A tryptophan in a loop of the target, a nitroreductase domain-containing protein, offers a broad aromatic face to a 70-residue minibinder. Around it lie polar loops, short stretches of helix and a second tryptophan. The structures described here are models, and every effect on binding comes from calculation rather than experiment.

Target sequence: MFLDKLNWRYATKKMDPNKAVPEDKVAKIVEAVQMAPSSSGLQPFELFVIRNKDIRAAIRPVSWDQAQITDGSHLLVFAAWDNYSEERIDAVVEQMAAERGGMNDLLKGYYDNLKAMYLPRTAEENYAHAARQAYIALGFAMAAAAELEVDSTPMEGFDPAQVDEILGLKEKGLRSVLLLPLGYRAEEGDWLLPMKKVRKPLTTLVTELD

Starting binder: LIPRMRMIISTLESFGESAKDAAEKARAILDKIEASDGDTTELQIEYFKIANKALEENGGSVSAFFNFHN

Structure prediction before any mutation:
Amino acid sequence: MFLDKLNWRYATKKMDPNKAVPEDKVAKIVEAVQMAPSSSGLQPFELFVIRNKDIRAAIRPVSWDQAQITDGSHLLVFAAWDNYSEERIDAVVEQMAAERGGMNDLLKGYYDNLKAMYLPRTAEENYAHAARQAYIALGFAMAAAAELEVDSTPMEGFDPAQVDEILGLKEKGLRSVLLLPLGYRAEEGDWLLPMKKVRKPLTTLVTELD
Amino acid sequence: LIPRMRMIISTLESFGESAKDAAEKARAILDKIEASDGDTTELQIEYFKIANKALEENGGSVSAFFNFHN
């Protein structure tokens, strides 16, 4: 049951370095990222799937020495567009047209409106909007990992400028937003594993308006 | 960043003798970071290497101070 997996998962604090996530499960987690919705359908992010031990060893020091980065078997990096541009929006609309039977006036009008909405904004405003879309994709990745009983650790604790330099993201017009190590929980030494999950009471979290 | 580095040092100090040396080293590095007008990346790397090792030896981790929980 999906909700049981949401209780099963936690923000894993120590991973077993001797267990690797099977590639077929990694592929399904990546597919979940691909299938995530995004505002305006822009999909304004890219995903880096990093197996390479040297690259992960380079990222860990600039990520506050968090061990899951090296002790997991895979590191996902969610990178958002640094801005919306005409070229980027055009690429989205061209793919939409190709997949849905060609360009028409409704599709053209829709994307002309997107350009009118996003292009006048500052790069930082557009980056912030794109980064919020990457957070939706992170949610889908964590849910898919949980469904597959793969452990993961969502991370904001890193130096984005340093990770961006390591991965060459500036030259690609990207900025790192989130890290997600994938692996399996260690049997010992994870201080969070034995703790009860704590959430706001529904009476605090939810307001119903009839 | 710096307020969370101070919280980590206070936590290390709370462990007593088992983390005293690490806490003193981490504090010295943080003092250098706070005194610097330039790039502190190498000092930050050194700080977190020392701090995280000591946290893990005492049942904690740096993740407690920065990341998502639960």

The starting binder is the current lead until a variant displaces it. All replacements are in the binder.

The first variant, L1M, changes a terminal leucine that rests against target Trp64. With this replacement, the current lead is predicted to be matched as a binder, and it stays. Methionine keeps the contact, suggesting that either flexible hydrophobic side chain serves.

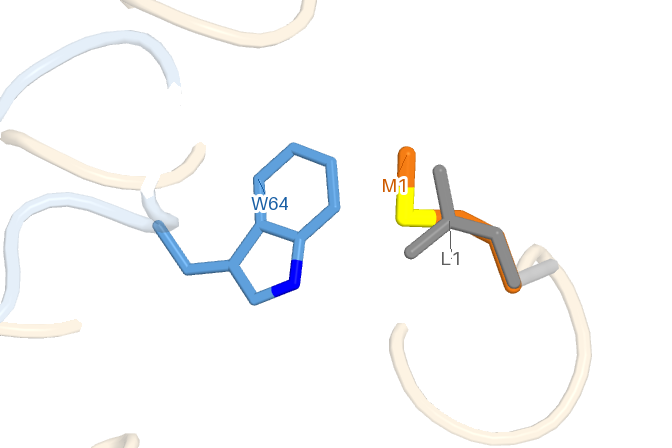
L1M beside target Trp64, with the old side chain gray, the new one orange and the target's residues blue. Each close-up shows one of several predicted models, with close polar atoms joined by dashes; the text goes by what most predictions agree on, which may be fewer bonds.

Next come Q44K, N67D and F68Y. Binder Gln44 grazes target Trp64 and Asp159; binder Asn67 hydrogen-bonds to target Gln66 and the backbone of Glu156 and Gly157; binder Phe68 lies against target Pro154, Met155, Glu156 and Leu178. Carrying all three, the binder is improved in predicted binding and becomes the current lead. Lysine and aspartate keep their predecessors' contacts, while tyrosine gives up Met155 and Leu178 but hydrogen-bonds to Glu156. That bond may help, though no replacement is isolated here.

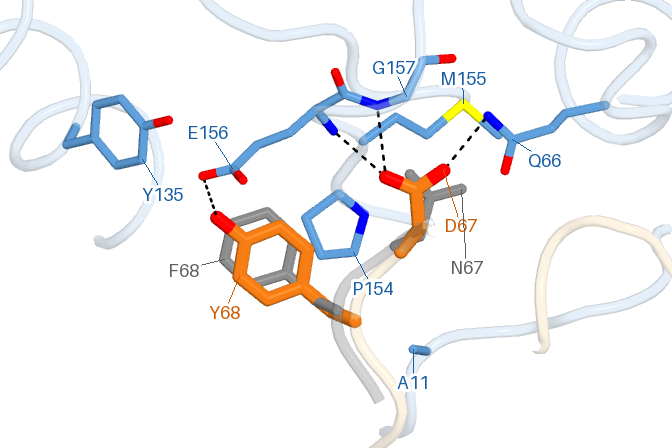
F68Y and N67D near target Gln66, Pro154, Met155, Glu156 and Gly157.

I45L and V62P alter the isoleucine covering target Pro61 and Val62, and the binder valine touching target Trp64 and Gln66. For this variant, predicted binding strength shrinks sharply, and no reliable complex emerges. Proline may disturb the fourth helix, or leucine may fit less well than the beta-branched isoleucine.

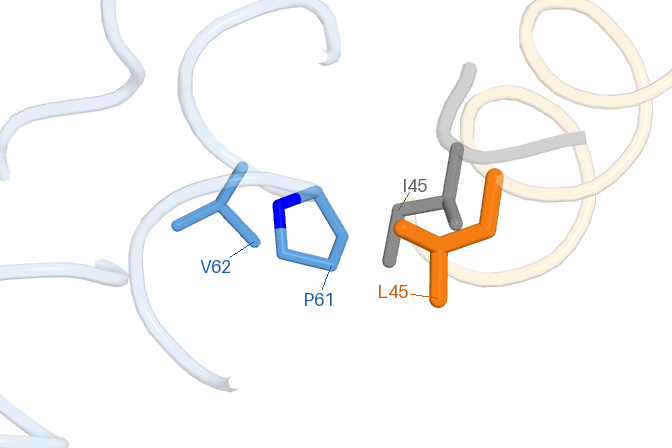
I45L beside target Pro61 and Val62.

Another variant joins I45F, again over target Pro61 and Val62, with F48Y and F66H, which replace phenylalanines lying against target Trp64. If these go ahead, the current lead is expected to remain by far the better binder. The variant cannot be placed with confidence; extra bulk and polar groups may both suit this hydrophobic patch poorly.

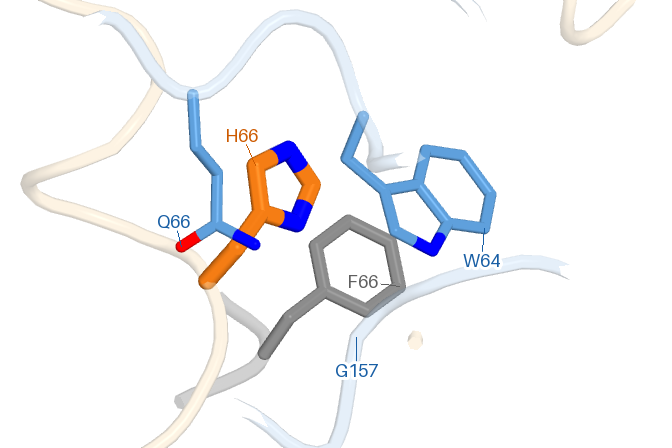
F66H near target Trp64, Gln66 and Gly157.

F48M and F66L replace the same phenylalanines on target Trp64, while N70K changes the terminal asparagine beside target Arg199. Carrying these, the binder is severely impaired in modelled binding, and its position is uncertain. Losing both rings could weaken the packing around the tryptophan, and lysine could be repelled by the arginine.

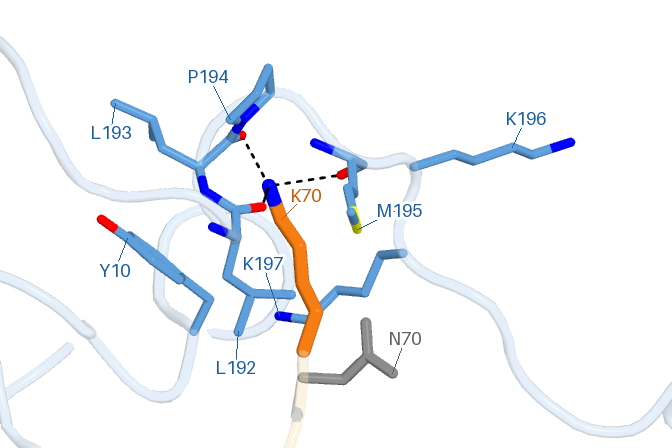
N70K near target Tyr10 and the stretch from Leu192 to Lys197.

R27Q, G60V and F66V follow. Binder Arg27 has no lasting target contact, binder Gly60 brushes target Trp191, and binder Phe66 lies on target Trp64. For this variant, predicted binding strength grows, making it the current lead. Positions 27 and 60 gain no contacts, but the new Val66 touches target Gln66 as well as Trp64. Binder Asp67 now also nestles against that glutamine, while binder Ser63 loses a hydrogen bond to target Gln68. The smaller valine may permit a closer fit; whichever replacement deserves credit, position 66 needs no ring.

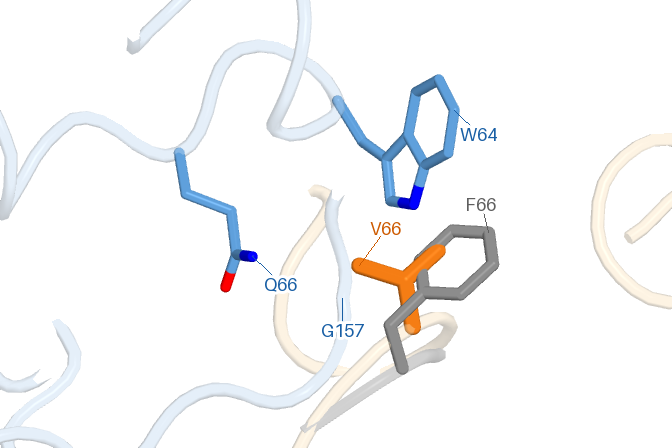
F66V near target Trp64, Gln66 and Gly157.

The next variant combines N52G, V60I and D67Y. Binder Asn52 hydrogen-bonds to the side chain and backbone of target Asp65, binder Val60 skims target Trp191, and binder Asp67 bonds to target Gln66, Glu156 and Gly157. With these replacements, the current lead is predicted to be much the stronger binder. No dependable arrangement is found. Glycine cannot make asparagine's side-chain bonds, and tyrosine is probably too large for the aspartate's niche.

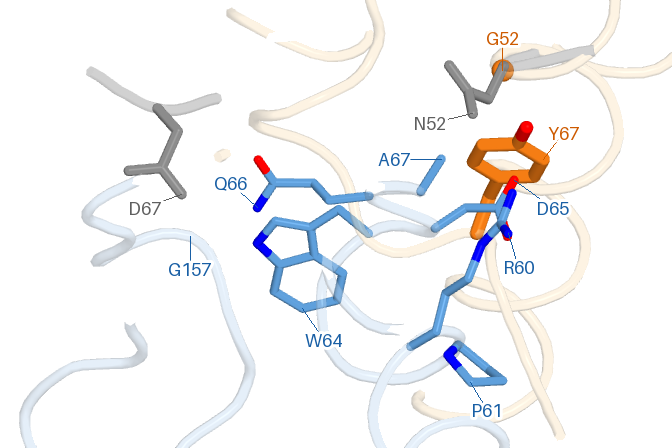
D67Y and N52G, laid onto the earlier design's pose, near target Trp64, Asp65, Gln66 and Gly157.

D67N alone changes the aspartate that bonds to target Gln66 and the backbone of Glu156 and Gly157. Carrying it, the binder is impaired in predicted binding, so aspartate stays. Asparagine keeps the Gln66 bond but trades those backbone partners for Pro154, and binder Ser63 regains target Gln68. A carboxylate probably accepts hydrogen bonds from this loop's backbone amides better than a neutral side chain does.

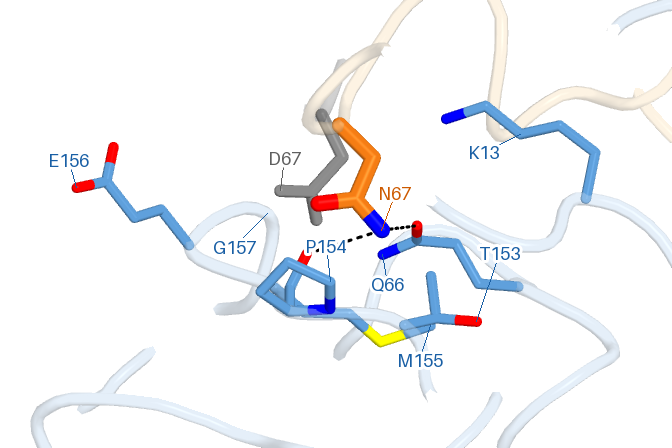
D67N near target Gln66, Pro154, Met155, Glu156 and Gly157.

E56L replaces a glutamate in the third helix that only grazes target Ala67. For this variant, computed binding strength falls steeply, leaving no trustworthy model of the complex. So faint a contact does not explain the loss.

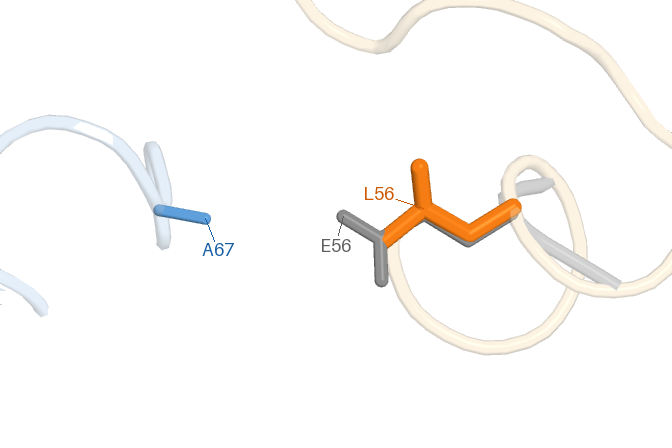
E56L, laid onto the earlier design's pose, beside target Ala67.

L1M returns, now with A64F; the binder's leucine touches target Trp64 and its alanine target Trp191. If both go ahead, the current lead is predicted to be outperformed, and this variant takes its place. Each position keeps its partner, although target Gln66 loses a hydrogen bond from binder Ser63 and contact with binder Val66. Since L1M made little difference earlier, phenylalanine against the tryptophan is a plausible contributor, but it is not tested alone.

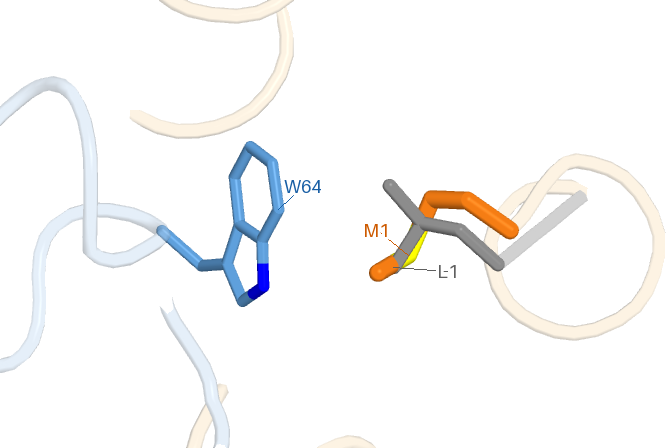
L1M beside target Trp64.

V60L, F64A and Y68F change the valine at the edge of target Trp191, the phenylalanine against it, and the tyrosine bonded to target Glu156. Carrying these, the binder is essentially unchanged in predicted binding, and the current lead stands. Leucine now packs against Trp191, alanine still touches it, and the new Phe68 lacks the Glu156 bond. Leucine may offset losses elsewhere, so neither the ring at 64 nor the hydroxyl at 68 appears indispensable.

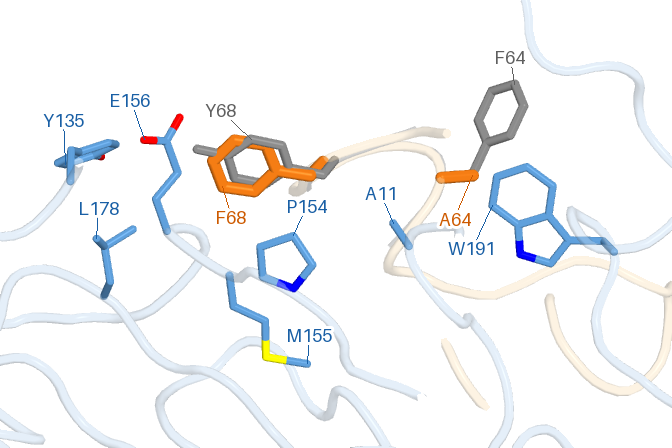
Y68F and F64A near target Pro154, Met155, Glu156, Leu178 and Trp191.

V62F enlarges the valine against target Trp64 and Gln66, and D67N again alters the aspartate bonded to the target's Glu156–Gly157 backbone. For this variant, expected binding strength shrinks drastically, with no convincing placement. D67N alone cost less, which suggests that phenylalanine crowds position 62.

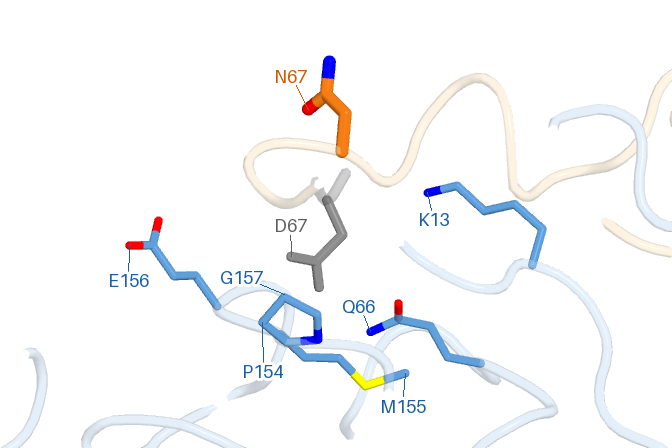
D67N near target Lys13, Gln66, Glu156 and Gly157.

Y68W replaces the tyrosine that lies along target Pro154, Met155 and Glu156 and hydrogen-bonds to the glutamate. With this replacement, the current lead is predicted to be surpassed, and the variant succeeds it. Tryptophan retains the Glu156 bond and a backbone bond to target Lys13, leaves Met155 and reaches target Leu138; binder Val66 also regains target Gln66. The larger ring probably fills the pocket better while still donating a hydrogen bond.

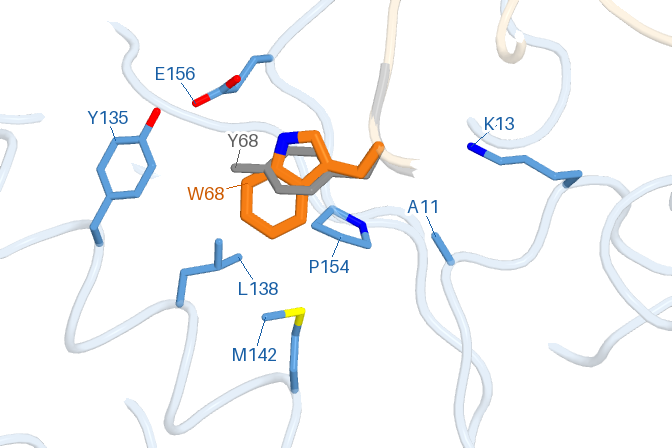
Y68W near target Lys13, Leu138, Pro154 and Glu156.

K44A, D67Y and N70S are tried together. Binder Lys44 now leans on target Trp64, binder Asp67 holds the target's Glu156–Gly157 backbone, and binder Asn70 meets target Arg9 and Arg199. Carrying these replacements, the binder is greatly impaired in predicted binding and cannot be positioned reliably. Tyrosine at 67 is again a suspect, though shortening the other side chains may also cost packing.

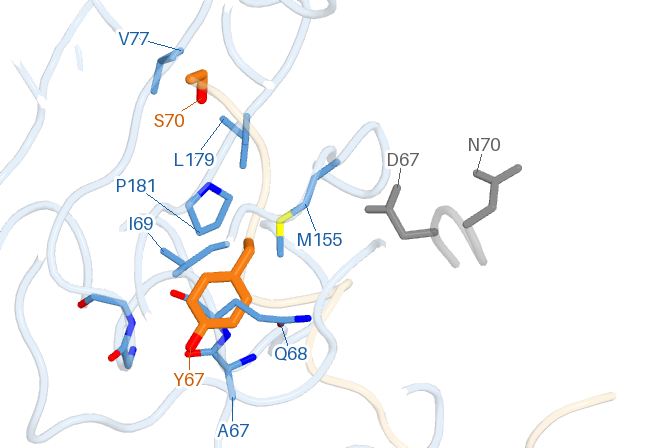
D67Y and N70S, laid onto the earlier design's pose, near target Ala67, Gln68, Ile69 and Met155.

N52L, S63M and D67N change the asparagine bonded to target Asp65, the serine against target Lys13, and the aspartate bonded to the target's Glu156–Gly157 backbone. For this variant, modelled binding strength drops heavily, and the complex is left undefined. Leucine cannot reproduce the asparagine's hydrogen bonds and methionine may be too bulky, probably compounding the cost of D67N.

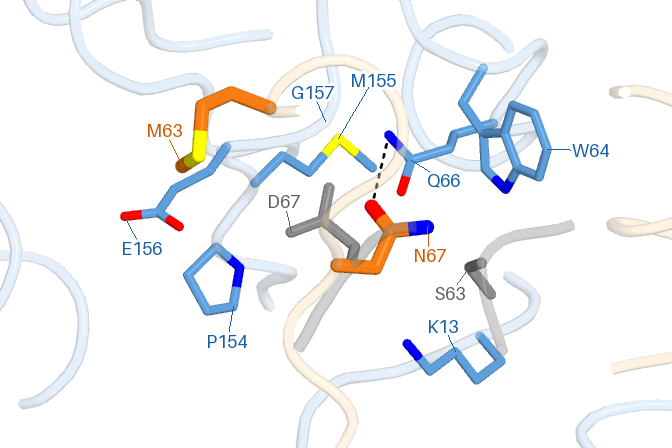
D67N and S63M near target Lys13, Gln66, Glu156 and Gly157.

The best design overall is the Y68W variant, which has a confidently modelled interface and is predicted to bind far better than the starting binder. Relative to the start, it carries L1M, R27Q, Q44K, G60V, A64F, F66V, N67D and F68W.

Final binder: MIPRMRMIISTLESFGESAKDAAEKAQAILDKIEASDGDTTELKIEYFKIANKALEENGVSVSFFVDWHN

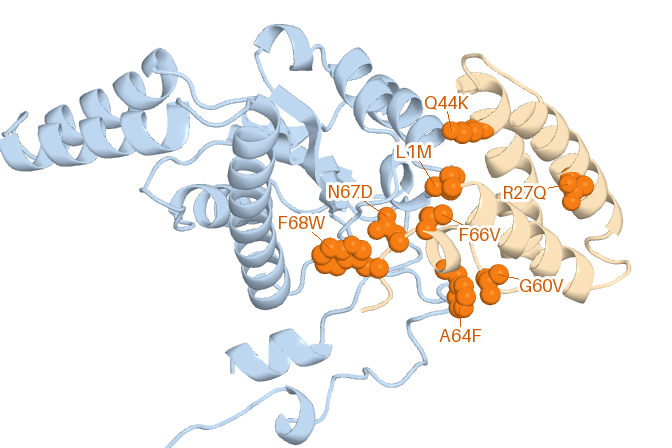
The final complex, with the target pale blue, the binder pale orange and side chains that differ from the start as orange spheres.

For this target, the predictions favor a largely hydrophobic collar around its Trp64, made of binder Phe48, Val62, Val66, the chain of Lys44, and leucine or methionine at position 1. Binder Ile45 covers target Pro61 and Val62. Target Trp191 accepts a hydrophobic partner at binder position 64 or 60, alongside a hydrogen bond from binder Ser61.

The clearest preferences lie in the binder's tail: aspartate at 67 to engage target Gln66 and the Glu156–Gly157 backbone, and tryptophan at 68 to reach target Leu138 while bonding to Glu156. The predictions also favor keeping binder Asn52 for target Asp65, and binder Glu56 for reasons its contacts do not reveal. They argue against asparagine at 67 and leucine at 56. Less certainly, because these were tried only in combination, they discourage tyrosine at 67, proline or a ring at 62, bulk at 63, and replacement of binder Ile45, Phe48 or Asn70.